# Substitutions in a minibinder against an MxaD family protein

The target is an MxaD family protein.

Target sequence: MISISVKQNIAAKPSQVRDILLEHEHLCRFFNARFLLIKAQNEGQISGGTGSIRQISMLGGKFQERIISADDKQISYQIIGDKPVAQHRGDIYFHSNNNSPEPSTAPITEITYNISCKGPWWVPEFILGYLIKKDITQALKKLASHFKSAAL

Starting binder sequence: PSKEQAEFRLILFVASVDAAADLAEDIRRAEEEGTGDTPEQIRRKKIFLPQLRAAARMTYLAARNYYLAHHN

The predicted pose of the binder on its target:
């Protein structure tokens, strides 16, 4: 069982960070994959939120993920089925960071991005875990840069 | 091995090659430019780099063997 956790500070409000991460078909800005929204959120849910299904396309492969829940504090999602990995779950948490108490300063959100899954038996789990962690770390740095570049 | 397994192996190969190149550059910068890495951190990276390269090689060979056997 692989389990990784990545933290990143983002110069934005929690709702801004959540909403950009729910813009499924634009996630290629941050992640190295193509995202296609297959099913919209359930009735009464926020845009891109609970009940949404997205197809992820990358080199030679496609799989689907369902958004399990999305609210003011978190996004949770999972791969539908057991390919390319089994027992997959992603959990993204948003915390208000009070390191800038001045009312006029830009808000800061701390993201905690957790991934768990069971990799193929033929791949050493520490290698797959490292690769997953690297991918998430790079995506969160791009996300942070996205909000910073607007201030520069 | 299925076509889906071979495709996942190619994804892992590309990711592993990219990760190894980044790690090698991190080691170079740490030794030549001073990145704040401790000697122990540099040592651990140097131990891990050949493991990552071996993983890339194994995923490539496994994918190549599938495509040679199942040329579709």
């Amino acid at each position: 069982m692989i389990s990784i956790s990545v933290k990143q500070n983002i110069a934005a409000k929690p709702s801004q960070v959540r909403d950009i991460l729910l813009e499924h078909e634009h996630l290629c800005r941050f992640f190295n994959a193509r995202f296609l929204l297959i099913k919209a959120q359930n009735e009464g849910q926020i845009s891109g939120g609970t009940g949404s299904i997205r197809q992820i396309s990358m080199l030679g492969g496609k799989f689907q993920e369902r958004i399990i829940s999305a609210d003011d504090k978190q996004i949770s999602y999972q791969i539908i089925g057991d390919k390319p990995v089994a027992q997959h779950r992603g959990d993204i948490y948003f915390h208000s960071n009070n390191n800038s108490p001045e009312p006029s300063t830009a808000p800061i959100t701390e993201i905690t991005y957790n991934i768990s899954c069971k990799g193929p038996w033929w791949v050493p789990e520490f290698i797959l875990g490292y690769l997953i962690k690297k991918d998430i770390t790079q995506a969160l740095k791009k996300l942070a840069s996205h909000f910073k570049s607007a201030a520069l | 091995p299925s076509k889906e397994q071979a495709e996942f192996r190619l994804i892992l190969f590309v990711a592993s090659v990219d990760a190894a190149a980044d790690l090698a550059e991190d080691i170079r910068r740490a030794e030549e430019e001073g990145t704040g890495d401790t000697p122990e951190q540099i040592r651990r990276k140097k131990i891990f780099l050949p493991q990552l390269r071996a993983a890339a090689r194994m995923t490539y060979l496994a994918a190549r063997n599938y495509y040679l056997a199942h040329h579709n």

All structures and binding effects described here, however believable, are computed rather than measured.

## Step 1: Asp22Ser and Leu23Pro

Binder Asp22 forms a salt bridge with target Lys134 and a hydrogen bond to Gln138, while binder Leu23 grazes target Tyr130. What do Asp22Ser and Leu23Pro do together?

Result: Predicted affinity is far lower than for the parent, the best design so far. No reliable binding pose emerges. Losing the salt bridge or disrupting the first helix with proline could each be responsible.

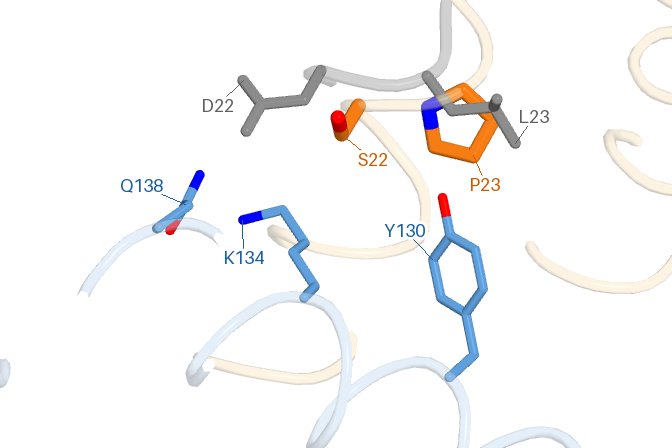
Asp22Ser and Leu23Pro overlaid on the parent's pose near target Tyr130, Lys134 and Gln138, with old side chains gray, new ones orange and target residues blue. Dashes in these pictures mark polar contacts in a single prediction; a bond that most other predictions lack is treated as absent in the text.

## Step 2: Arg9Glu

Arg9, in the binder's first helix, rests against target Trp122. How does the charge reversal Arg9Glu fare?

Result: The variant outperforms the parent in silico and replaces it. Glu9 keeps the packing and adds a hydrogen bond to Trp122, which may explain the gain, although binder Asp22 loses its bond to target Gln138.

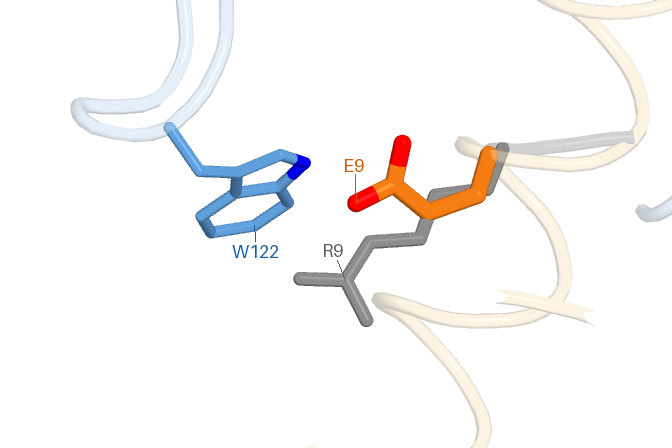
Arg9Glu beside target Trp122.

## Step 3: Leu23Val

Binder Leu23 only brushes target Tyr130. Does Leu23Val matter?

Result: The predicted effect is negative. Valine makes the same marginal contact, so the cause may instead be its weaker preference for helices.

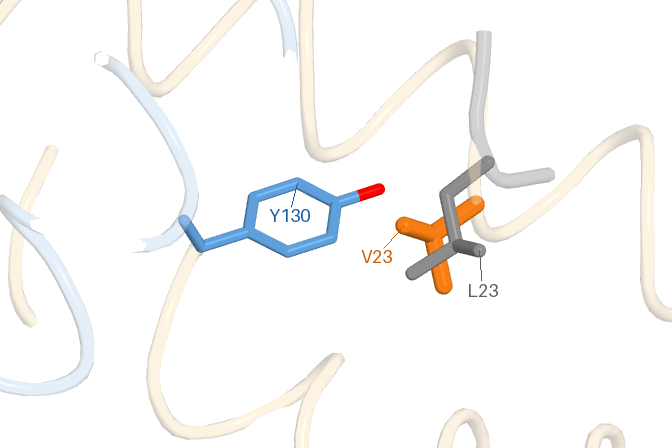
Leu23Val beside target Tyr130.

## Step 4: Asp18Ile

In this parent, binder Asp18 just reaches target Lys134. What follows from Asp18Ile?

Result: The variant is predicted to bind far worse and cannot be placed with confidence. A hydrophobic side chain probably suits the nearby lysine less than an acidic one does.

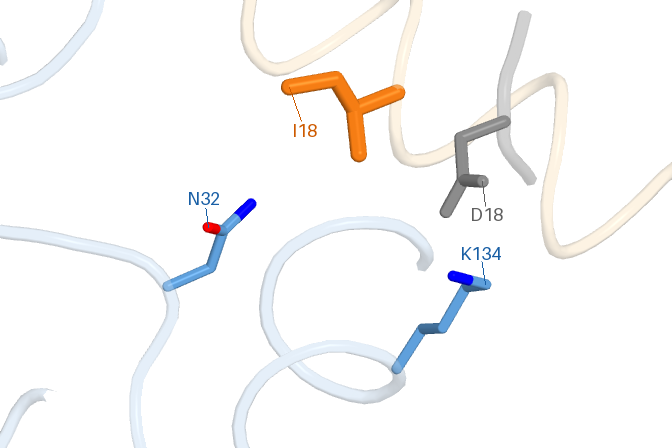
Asp18Ile overlaid on the parent's pose near target Asn32 and Lys134.

## Step 5: Glu7Ile

Binder Glu7 lies against Gly60 in a target loop. What is the effect of Glu7Ile?

Result: Predicted affinity is lower. Isoleucine still meets Gly60, so the contacts leave the loss unexplained.

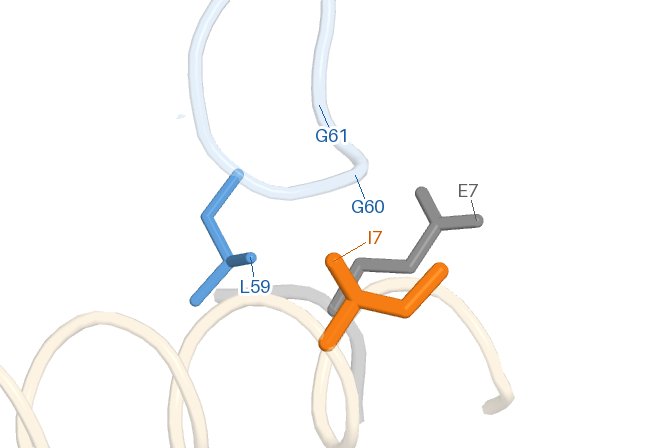
Glu7Ile near target Leu59, Gly60 and Gly61.

## Step 6: Asp22Trp

Binder Asp22 lies against target Lys134 and pairs with its charge. How does Asp22Trp compare?

Result: It underperforms heavily in silico, leaving the pose uncertain. The lost charge pair, the added bulk or both may be to blame.

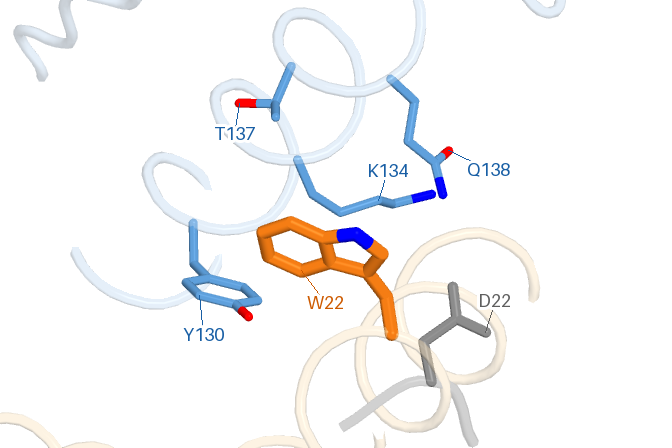
Asp22Trp near target Tyr130, Lys134, Thr137 and Gln138.

## Step 7: Asp18Ala

Binder Asp18 has only glancing contact with target Lys134. What does Asp18Ala do?

Result: The variant is predicted to bind worse, with no dependable pose. Since both alanine and isoleucine lose ground here, aspartate's charge probably matters more than its faint contact suggests.

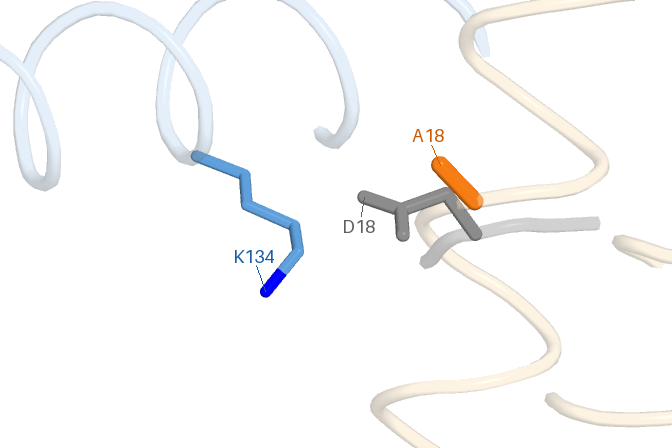
Asp18Ala beside target Lys134.

## Step 8: Ala55Phe

Ala55, in the binder's second helix, scarcely reaches target Ile127. What happens with Ala55Phe?

Result: Predicted affinity is much higher, and this becomes the parent. The ring lies against target Val123, Pro124 and Ile127, probably burying hydrophobic surface that alanine leaves open. Binder Ser16 also gains contact with target Leu131, while binder Phe48 loses target Ile127.

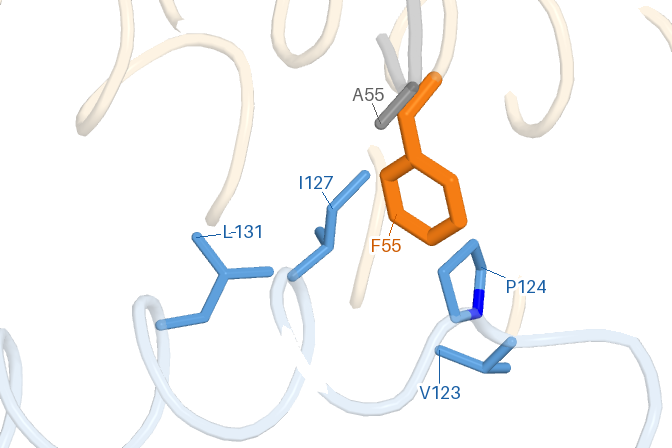
Ala55Phe near target Val123, Pro124, Ile127 and Leu131.

## Step 9: Glu9His and Leu23Glu

Binder Glu9 sits against target Trp122, and binder Leu23 skims target Tyr130. How do Glu9His and Leu23Glu fare together?

Result: The predicted effect is strongly negative. His9 still meets Trp122 and Glu23 forms a hydrogen bond to Tyr130, but binder Gln5 loses contact with Trp122. These changes do not readily explain so large a drop, and neither substitution can be singled out.

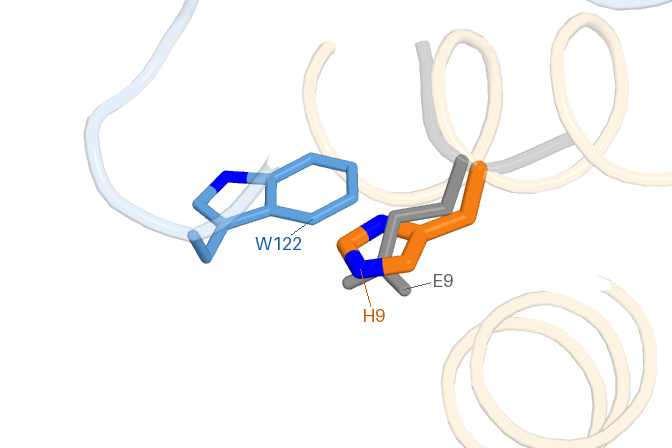
Glu9His beside target Trp122.

## Step 10: Phe8Ala

Binder Phe8 nestles among target loop residues Pro84, Val85, Pro120 and Trp122. What comes of Phe8Ala?

Result: The variant underperforms in silico. Alanine merely grazes Trp122, and binder Ala15 loses contact with target Leu131. Removing the ring probably leaves a hydrophobic pocket unfilled.

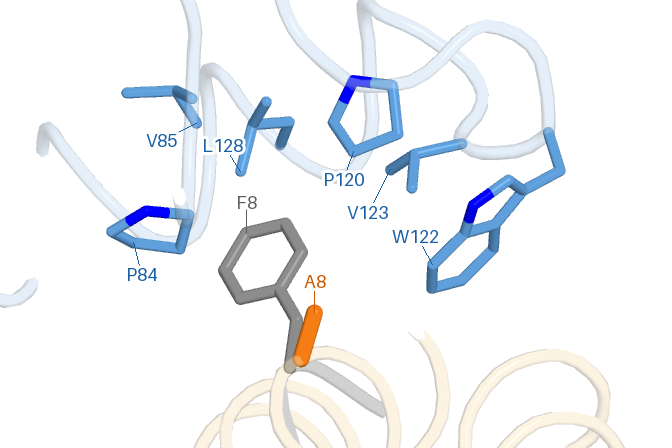
Phe8Ala near target Pro84, Val85, Pro120 and Trp122.

## Step 11: Ile11Val and Ser16Met

Binder Ile11 touches target Met58 and Gly60, and binder Ser16 touches target Leu131. What if Ile11Val is combined with Ser16Met?

Result: Predicted affinity is lower. Both positions keep their partners, and Met16 also reaches target Ile127. Binder Phe55 gains target Trp122, while binder Phe8 loses target Val85. Valine may fill its space less well, or methionine may crowd the interface.

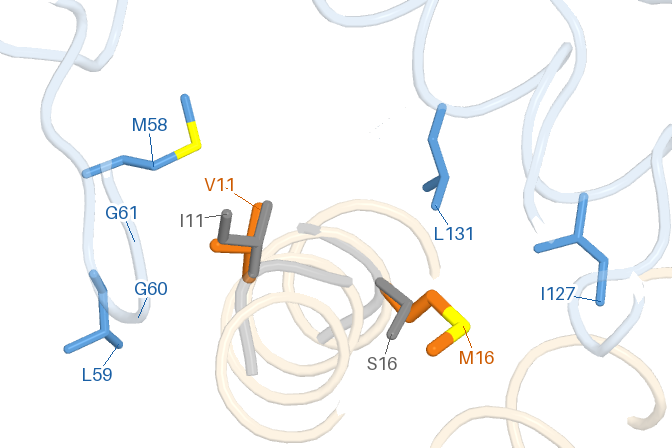
Ile11Val and Ser16Met near target Met58, Gly60, Ile127 and Leu131.

## Step 12: Leu12Ala and Phe48Asp

Binder Leu12 contacts target Trp122 and Val123, while binder Phe48 meets Phe126 and Tyr130 on a target helix. What do Leu12Ala and Phe48Asp do?

Result: The variant is predicted to bind far worse. Ala12 has no lasting contact, and Asp48 retains only Phe126. Lost hydrophobic packing at either position probably outweighs new contacts elsewhere along the binder's second helix.

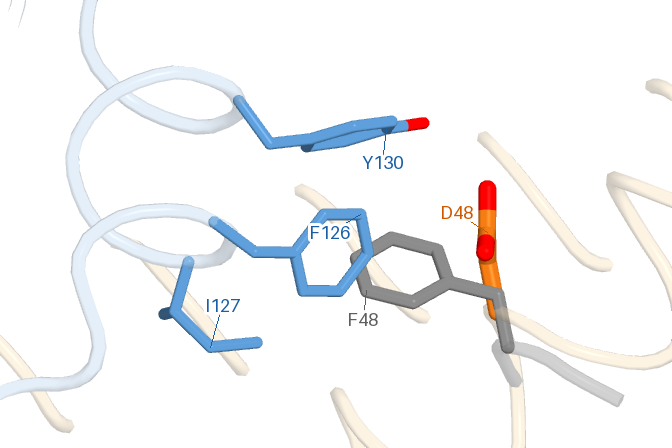
Phe48Asp near target Phe126, Ile127 and Tyr130.

## Step 13: Leu10Tyr and Leu12Asn

Binder Leu10 lies on target Leu59 and Gly60, and binder Leu12 on target Trp122 and Val123. How does Leu10Tyr fare with Leu12Asn?

Result: The pair underperforms by a wide margin in silico. Tyr10 keeps only Leu59, and Asn12 just brushes target Val123, Leu128 and Leu131. A polar residue plausibly suits this greasy patch poorly, though tyrosine may share the blame.

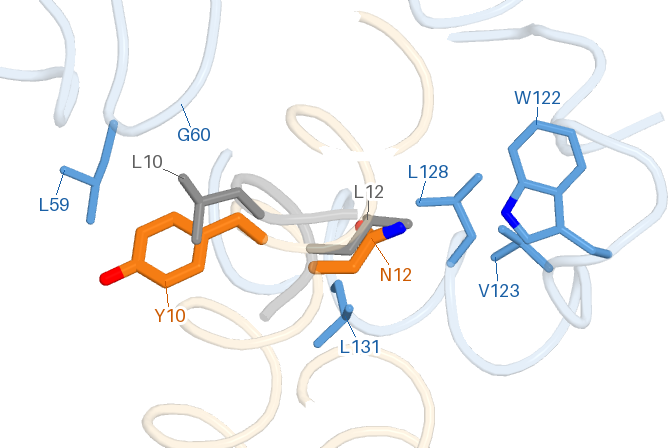
Leu10Tyr and Leu12Asn near target Leu59, Gly60, Trp122 and Val123.

## Step 14: Ala15Arg

Binder Ala15 rests on target Leu131. What does Ala15Arg change?

Result: Predicted affinity is about the same, so the parent stays. Arginine keeps Leu131 and adds a salt bridge with target Asp135 and a hydrogen bond to the backbone of target Asn32, while binder Ser16 loses Leu131. The cost of immobilizing and desolvating arginine may cancel the gains.

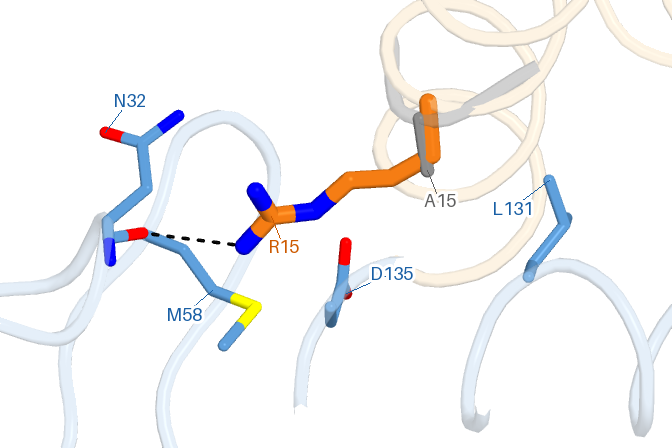
Ala15Arg near target Asn32, Met58, Leu131 and Asp135.

## Step 15: Ala62Met

Ala62, in the binder's second helix, has no consistent target contact. Does Ala62Met make a difference?

Result: The predicted effect is roughly neutral, and the parent is retained. Methionine finds no stable partner either, which probably explains this.

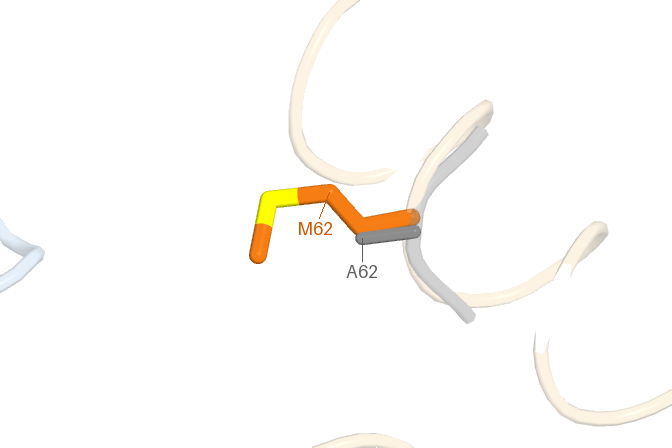
Ala62Met, with no target residue close enough to draw.

## Step 16: Ala15Tyr

Binder Ala15 touches Leu131 on the target helix. How does Ala15Tyr compare?

Result: It roughly matches the parent in silico and is not kept. Tyrosine contacts target Leu131 and Asp135 and forms a hydrogen bond to the Asn32 backbone. This position seems to accommodate large residues without rewarding them.

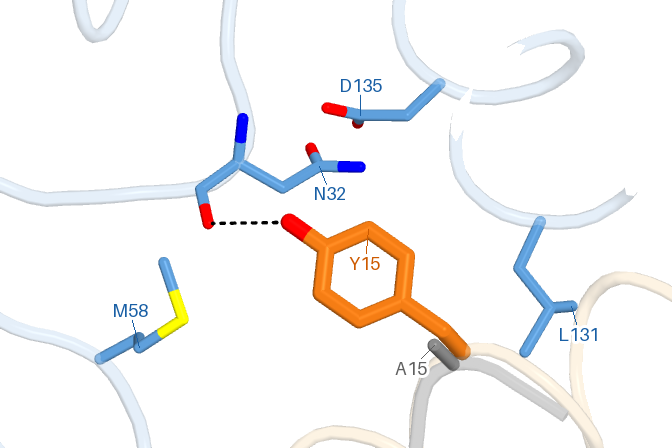
Ala15Tyr near target Asn32, Met58, Leu131 and Asp135.

## Step 17: Glu9Ala and Ala62Met

Binder Glu9 leans on target Trp122, while binder Ala62 lacks a regular target partner. What do Glu9Ala and Ala62Met do together?

Result: The variant is predicted to bind better, and both substitutions are kept. Binder Ala9, Met58 and Met62 all contact target Trp122. Binder Glu4 gains a salt bridge with target Lys83, while binder Val14 loses target Leu59. Since Ala62Met alone changes little, Ala9 may help by itself or by letting methionine approach the tryptophan.

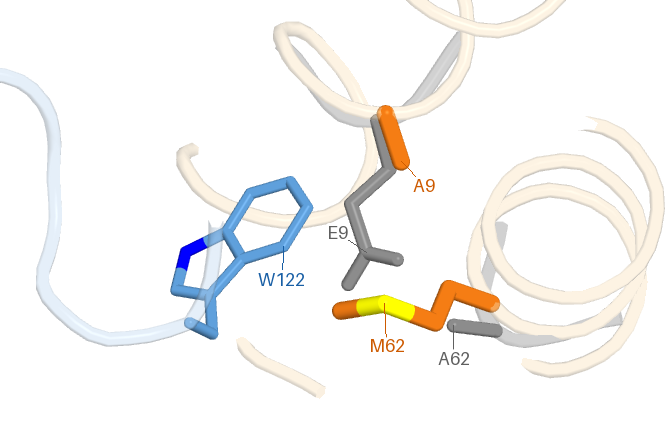
Glu9Ala and Ala62Met beside target Trp122.

## What does this target want from a binder?

The best design comes from step 17. It differs from the start by Arg9Ala, Ala55Phe and Ala62Met, and is predicted to bind far better, with a confidently modelled interface.

Final binder sequence: PSKEQAEFALILFVASVDAAADLAEDIRRAEEEGTGDTPEQIRRKKIFLPQLRAFARMTYLMARNYYLAHHN

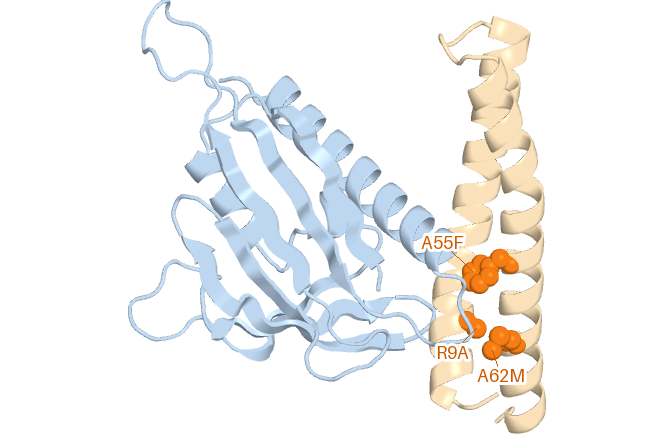
The whole final complex, with the target pale blue, the binder pale orange and side chains that differ from the start as orange spheres.

The predictions favor hydrophobic coverage of the target from Pro120 to Leu131. The clearest evidence is for binder Phe55, against target Val123, Pro124 and Ile127, and binder Phe8, among target Pro84, Val85, Pro120 and Trp122. Paired substitutions also support keeping binder Leu12 and Phe48, and combining a small Ala9 with Met62 around target Trp122.

Near target Lys134, the predictions favor aspartate at binder positions 18 and 22. They also prefer binder Glu7 to isoleucine and Leu23 to valine. They argue against removing those acidic groups, against shrinking the hydrophobic anchors or making them polar, and, less certainly, against proline within a helix. Extra contacts alone, as at binder position 15, need not raise predicted affinity.